Student: The target is a RelE/ParE family toxin of a type II toxin-antitoxin system from Planctomycetia: MFEYEWLEPILDKLTRIYVSLDVPSRDRMAGAVEGFNARLASEPLDVGESRVGGYRVAFVSVLMITFHVNLTTRRVRVTDVIRFGR

The starting minibinder is: EDLFFSLLRFIRRVLREKSSEELEEASDRAESVYFRYERNGGRASPEIEEEMYAALKDFFRKLFNQ

Here is the predicted structure of the unmutated complex.
Amino acid sequence: MFEYEWLEPILDKLTRIYVSLDVPSRDRMAGAVEGFNARLASEPLDVGESRVGGYRVAFVSVLMITFHVNLTTRRVRVTDVIRFGR
Amino acid sequence: EDLFFSLLRFIRRVLREKSSEELEEASDRAESVYFRYERNGGRASPEIEEEMYAALKDFFRKLFNQ
């Protein structure tokens, strides 16, 4: 199992995006993020697409999420989130 | 549907599927803000809005950084 963490500034960005959505989109985004986090804990290298330096990018609901997988420490850090879709 | 009610409903929905002392504490915080909002005639002062935002971020922190 991997330990995962959403950095504090990224939680702030996520919260701002969440409140900007209409009600059905909020529920959909929150559920998708919960599923995303579960995958990070179990099989983070199967999530999203590889980038340089151990970084990966995933599209989750209306979000583009960037995260880093450290295989040595078995830690995943969510390092950015932006609103990608409507 | 107003934002405060929808946020509280979302929090309570999550708690039906999973619970922890930390998540219940965060839910109580959000409920406290909601009751003040209701007592204020369903009007969100800037202070009440800031408190609800902080409660929601705290809930996400506890939900996602378990």

How does it sit?

Tutor: Its first and third helices lie against a mostly helical face of the target. The binder's Leu7, Phe10, Leu56 and Phe60 gather around the target's Tyr18, with salt bridges on either side, and its tail reaches the strand at target Tyr4 to Trp6. All structures and binding outcomes here come from computation, not measurement.

Student: In the binder's third helix, Phe60 rests against the target's Thr15 and Tyr18. What does Phe60Leu do?

Tutor: It is predicted to be damaging. Leucine keeps Thr15 but loses Tyr18, probably lacking the ring's reach.

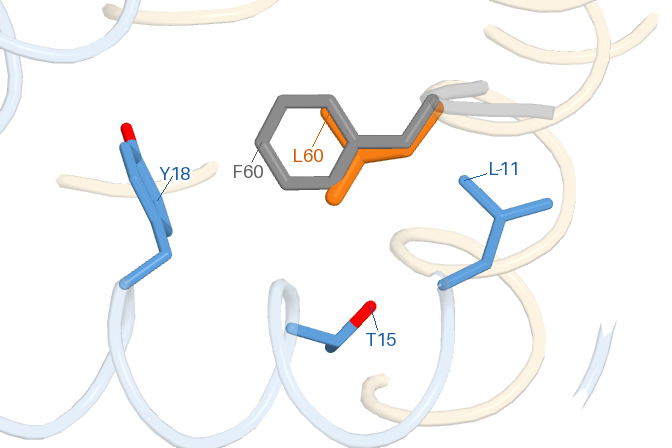
Phe60Leu near target Leu11, Thr15 and Tyr18, with the old side chain gray, the new one orange and target residues blue. The close-ups each come from a single predicted structure, whose polar contacts are dashed; only those that persist from model to model count as bonds in the text.

Student: What about Leu63Ile with Phe64Met? Leu63 grazes target Tyr4 and Glu34, while Phe64 meets Leu14 and Val33 and makes a backbone hydrogen bond to Tyr4.

Tutor: The pair is predicted to be tolerated, without gain, so the start remains the running best. Ile63 stays marginal. Met64 loses the hydrogen bond but nestles against target Trp6, Leu11 and Val33, suggesting an adaptable hydrophobic patch.

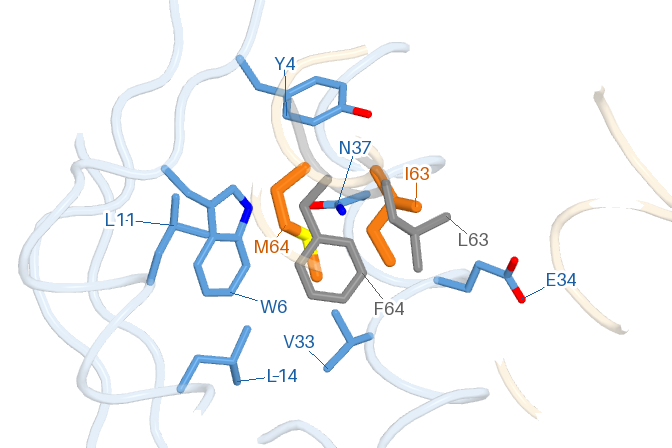
Phe64Met and Leu63Ile near target Tyr4, Trp6, Leu11, Leu14 and Val33.

Student: Take Val14Arg, Tyr53Lys, Lys57Tyr and Arg61Tyr. Val14 has no stable contact, Tyr53 hydrogen-bonds to target Asp12, Lys57 pairs with Glu8 and Asp12, and Arg61 with Glu8.

Tutor: These are expected to hurt, and the mutant cannot be placed reliably. Removing two positive charges facing acidic residues is a plausible cause, though no replacement is isolated.

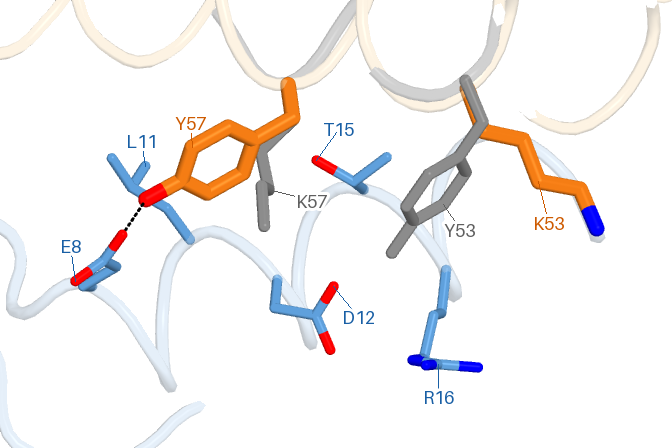
Lys57Tyr and Tyr53Lys near target Glu8, Asp12, Thr15 and Arg16.

Student: Neither Glu17 nor Asp28 of the binder holds a steady contact. How do Glu17Arg and Asp28Ala fare?

Tutor: Together they are predicted to be advantageous, and become the running best. Arg17, in the first helix, forms a salt bridge with target Glu34. That may explain the gain, but Ala28, though it makes no contact, could also contribute.

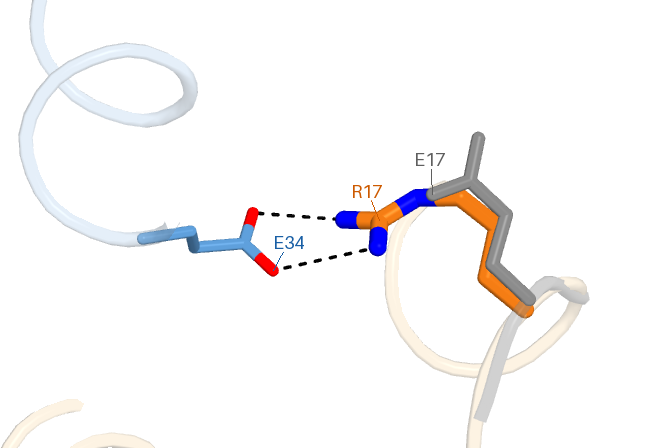
Glu17Arg beside target Glu34.

Student: And Phe64Tyr? Phe64 now touches target Leu14, Val33 and Glu34, and its backbone bonds to Tyr4.

Tutor: No real change is expected, so the running best stands. Tyrosine retains the backbone bond, Leu14 and Val33; its hydroxyl apparently adds little.

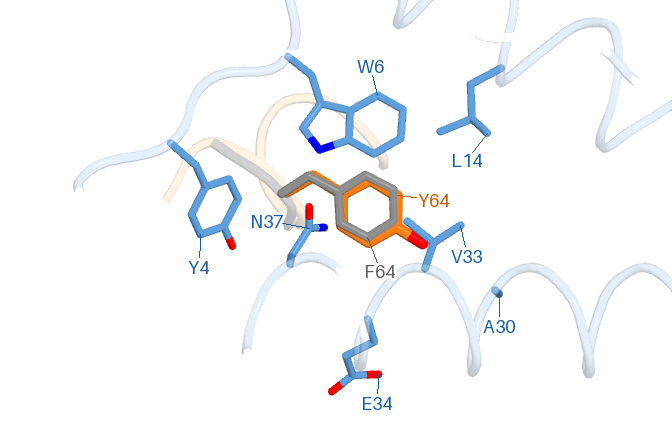
Phe64Tyr near target Tyr4, Leu14, Val33 and Glu34.

Student: Consider Phe10Gln, Arg17Met, Phe60Lys and Arg61Glu. Both phenylalanines lean on target Tyr18, and the arginines pair with Glu34 and Glu8, respectively.

Tutor: The combination is predicted to be severely damaging, with no dependable binding arrangement. Two rings give way to polar side chains, and an acid would face target Glu8. Any of the replacements could share the blame.

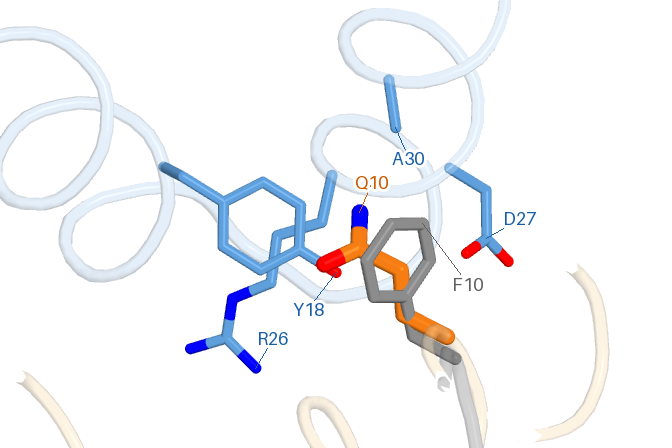
Phe10Gln, with the mutant overlaid on the earlier design's pose, near target Tyr18, Arg26, Asp27 and Ala30.

Student: What of Glu1Trp and Leu3Val? Glu1 has no lasting partner, and Leu3 brushes target Val19 and Arg26.

Tutor: Expect them to hurt. Trp1 finds no partner, while Val3 sits more firmly against both residues. Elsewhere salt bridges rearrange and binder Phe10 loses target Tyr18, but the contacts offer no clear cause.

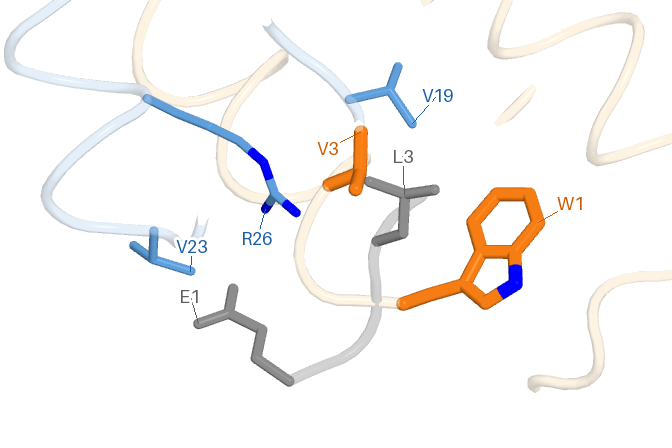
Leu3Val and Glu1Trp near target Val19, Val23 and Arg26.

Student: Suppose we combine Leu7Ile, Arg17Glu, Tyr53Lys and Phe60Leu. Leu7 and Phe60 touch target Tyr18, Arg17 pairs with Glu34, and Tyr53 hydrogen-bonds to Asp12 and Arg16.

Tutor: This mutant is predicted to be tolerated, without displacing the running best. Ile7 and Leu60 make only glancing contacts, the Arg17 bridge disappears, and Lys53 lies against target Val19. The contacts don't explain why so many losses cost nothing; perhaps one replacement offsets the others.

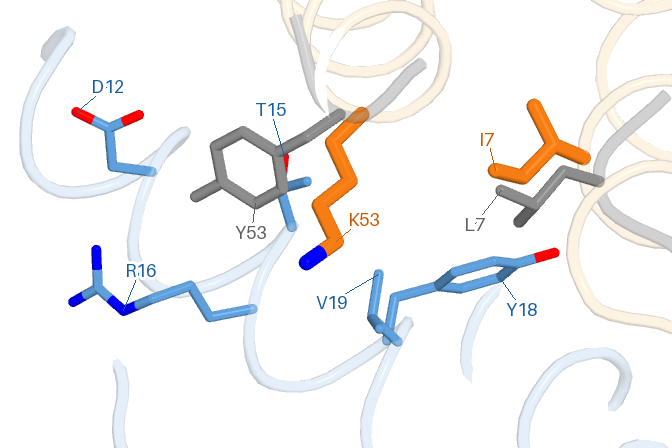
Tyr53Lys and Leu7Ile near target Asp12, Thr15, Arg16, Tyr18 and Val19.

Student: Then Phe60Leu alone, on the current running best, where Phe60 still spans target Thr15 and Tyr18?

Tutor: Once more it is predicted to be damaging. Leucine again holds only Thr15, so the ring seems valuable, even if other replacements can mask its loss.

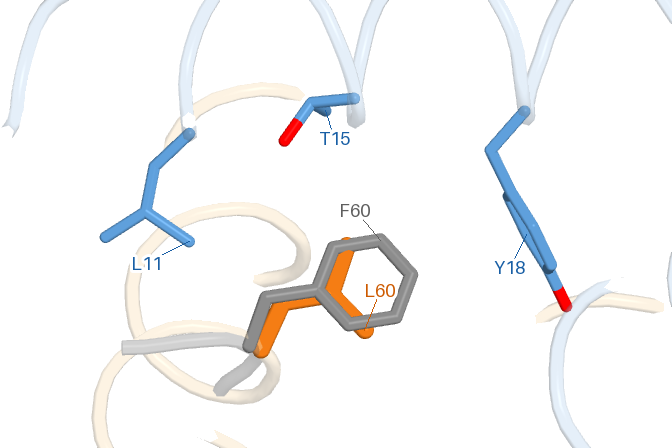
Phe60Leu near target Leu11, Thr15 and Tyr18.

Student: How about Glu1Ile with Asn65Tyr? Glu1 is unengaged, while Asn65 lies along target Glu5 and Trp6, hydrogen-bonding to the Trp6 backbone.

Tutor: The two are expected to hurt. Ile1 stays unengaged, and Tyr65 keeps Glu5 and the hydrogen bond but no longer nestles against Trp6. With contacts gained elsewhere, the reason is unclear.

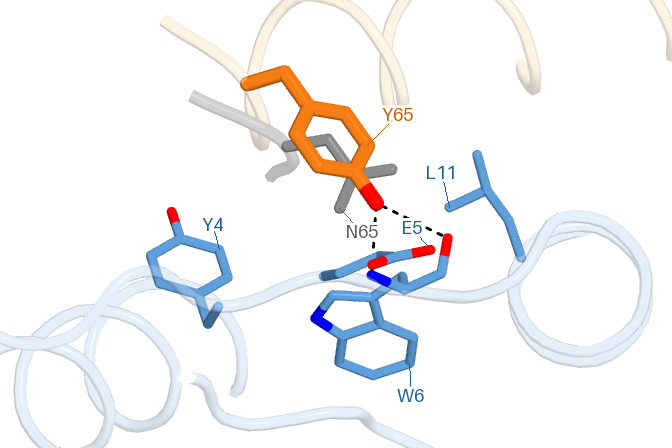
Asn65Tyr near target Tyr4, Glu5 and Trp6.

Student: Now Glu1Ile, Arg9Gln, Phe10Leu and Leu63Gln. Glu1 is free, Arg9 skims target Val23, Phe10 covers Tyr18 and Ala30, and Leu63 touches Glu34.

Tutor: That set is predicted to be damaging. Gln63 hydrogen-bonds to Glu34 and Ile1 grazes target Arg26, but Gln9 contacts nothing and Leu10 hardly reaches Ala30. Binder Phe64 also loses its backbone bond. The missing ring at position 10 is one possible cause.

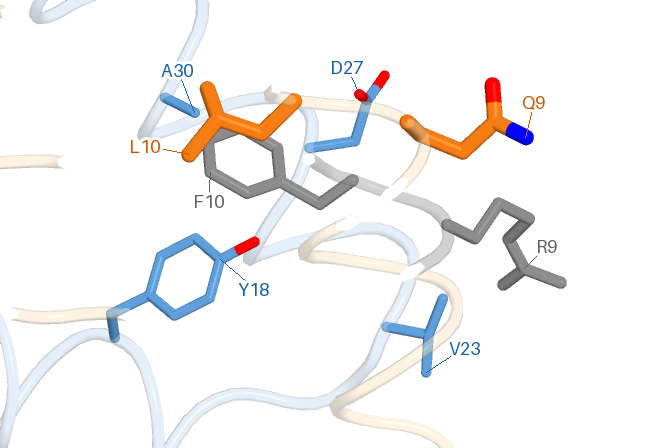
Phe10Leu and Arg9Gln near target Tyr18, Val23, Asp27 and Ala30.

Student: What happens with Leu7Thr, Arg9Gln, Leu56Phe and Arg61Lys? Leu7 meets target Tyr18, Arg9 skims Val23, Leu56 spans Thr15 and Tyr18, and Arg61 pairs with Glu8.

Tutor: They are expected to hurt badly. Lys61 preserves the bridge, but Gln9 has no partner, Thr7 scarcely meets Tyr18, Phe56 loses Thr15, and binder Phe10 slips off Tyr18. The hydrophobic cluster may be loosening.

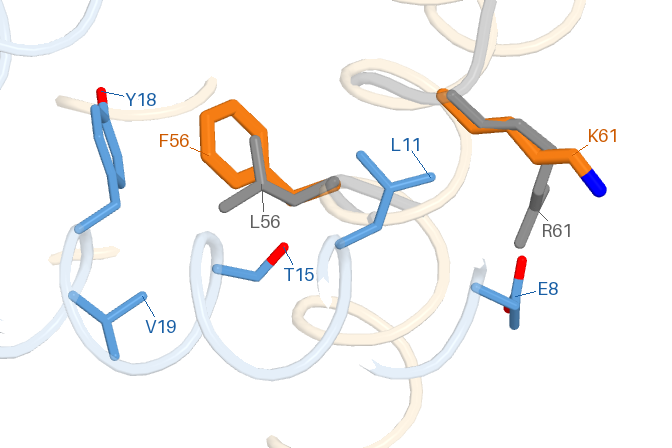
Arg61Lys and Leu56Phe near target Glu8, Leu11, Thr15 and Tyr18.

Student: And Leu7Lys by itself, replacing that first-helix leucine against target Tyr18?

Tutor: It is predicted to be highly damaging. Lysine puts a positive charge close to target Arg26, so repulsion probably compounds the loss of hydrophobic contact.

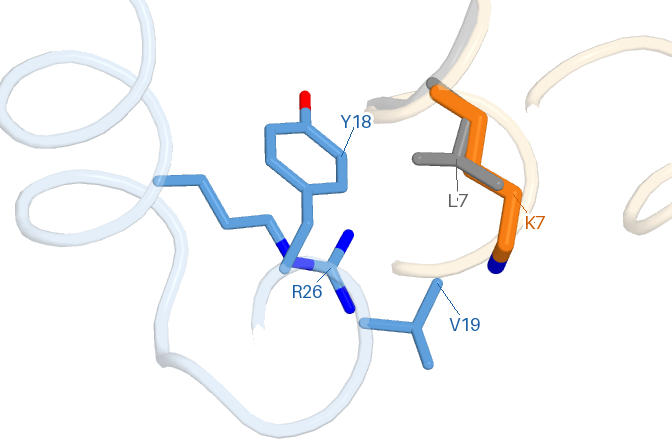
Leu7Lys near target Tyr18, Val19 and Arg26.

Student: Binder Arg13 makes a salt bridge with target Asp27. What does Arg13Pro bring?

Tutor: This replacement is expected to hurt. Proline makes no steady contact, and although binder Arg9 takes over Asp27, Ser6 loses its hydrogen bond to target Arg26. Proline lacks a backbone amide hydrogen and may distort the first helix.

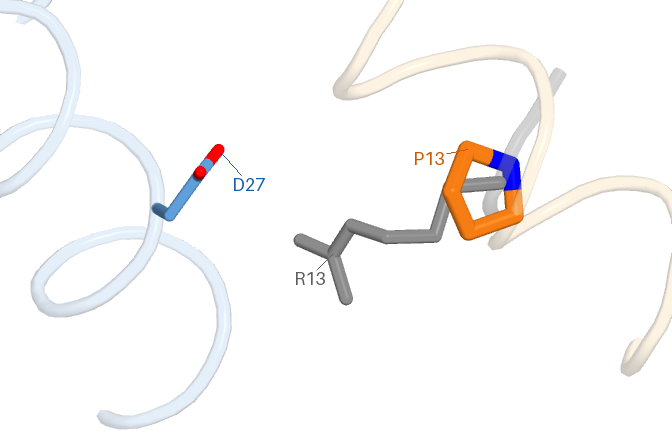
Arg13Pro beside target Asp27.

Student: Take Arg9Lys, Phe10Tyr, Tyr53Gln and Leu56Arg. Arg9 skims target Val23, Phe10 and Leu56 adjoin Tyr18, and Tyr53 bonds to Asp12 and Arg16.

Tutor: The mutant is predicted to be severely damaging, and its placement is uncertain. Putting a charged Arg56 into the hydrophobic cluster is a reasonable suspect, but the effects cannot be separated.

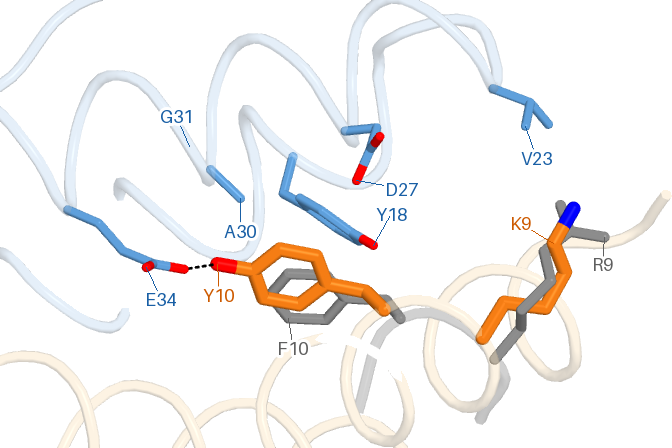
Phe10Tyr and Arg9Lys near target Tyr18, Val23, Asp27, Ala30 and Glu34.

Student: What about Tyr53Val alone? That third-helix tyrosine lies against target Asp12, Thr15 and Arg16, hydrogen-bonding to Asp12 and Arg16.

Tutor: It is predicted to be strongly advantageous, and becomes the running best. Valine touches only Arg16, and binder Asn65 lets go of the strand. However, binder Glu50 now pairs with Arg16, Leu7 reaches target Val19, and Phe64 reaches Leu11. Perhaps the bulky tyrosine prevented a better fit, despite its hydrogen bonds.

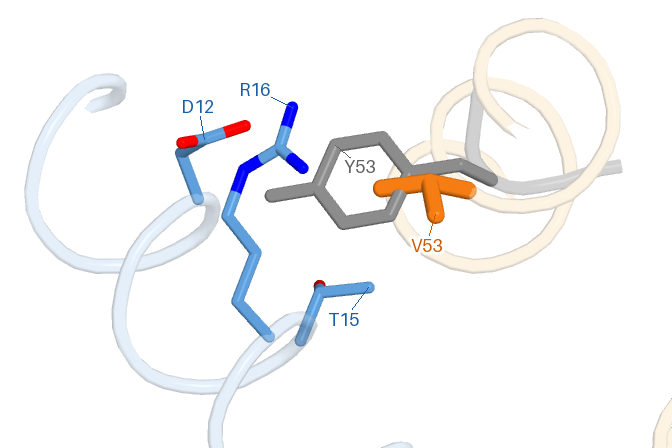
Tyr53Val near target Asp12, Thr15 and Arg16.

Student: And Leu7Ile, Phe10Tyr, Ser19Asn and Glu49Leu? Leu7 touches target Tyr18, Val19 and Arg26, Phe10 covers Tyr18 and Ala30, and the other two have no stable contacts.

Tutor: These are expected to help, and are carried forward. Tyr10 keeps Ala30 and trades Tyr18 for a hydrogen bond to target Glu34, while binder Arg9 pairs with target Asp27. Ile7 makes only light contact, and Asn19 and Leu49 none. The new polar links may contribute, but no single replacement earns the credit.

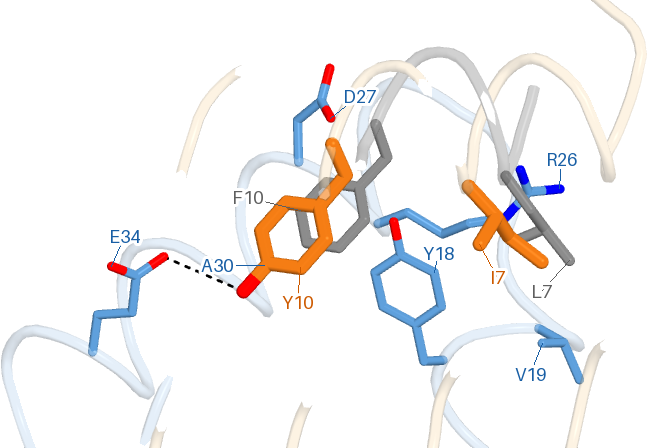
Phe10Tyr and Leu7Ile near target Tyr18, Val19, Arg26, Ala30 and Glu34.

Student: Which design is best overall?

Tutor: That last mutant, which has a confidently modelled interface and is predicted to bind far better than the start. It carries Leu7Ile, Phe10Tyr, Glu17Arg, Ser19Asn, Asp28Ala, Glu49Leu and Tyr53Val.

Its sequence is: EDLFFSILRYIRRVLRRKNSEELEEASARAESVYFRYERNGGRASPEILEEMVAALKDFFRKLFNQ

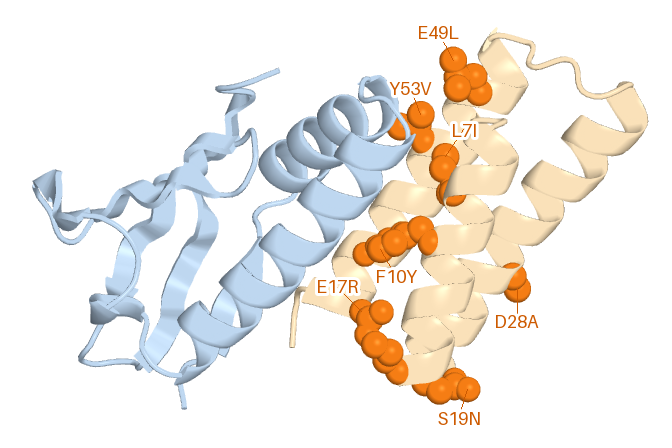
The whole final complex, with the target pale blue, the binder pale orange and side chains that differ from the start as orange spheres.

Student: So what does this target want from a binder?

Tutor: The predictions favor a hydrophobic center, with binder Leu56 and an aromatic Phe60 over target Thr15 and Tyr18, and leucine or isoleucine at position 7. Position 10 seems to suit a ring over target Ala30, and position 64 accepts phenylalanine, tyrosine or, in a paired replacement, methionine near target Val33. At position 53, valine in place of tyrosine gives the clearest predicted gain.

Around that center, they favor complementary charges: binder Lys57 and Arg61 facing the target's Glu8 and Asp12 patch, Arg9 and Arg13 facing Asp27, Arg17 facing Glu34, and Glu50 facing Arg16. They disfavor lysine at position 7 near target Arg26, proline at 13 and leucine alone at 60. Charges at 56 or 60, and removing the positive charge at 57 or 61, also look risky, though that evidence comes only from combined replacements.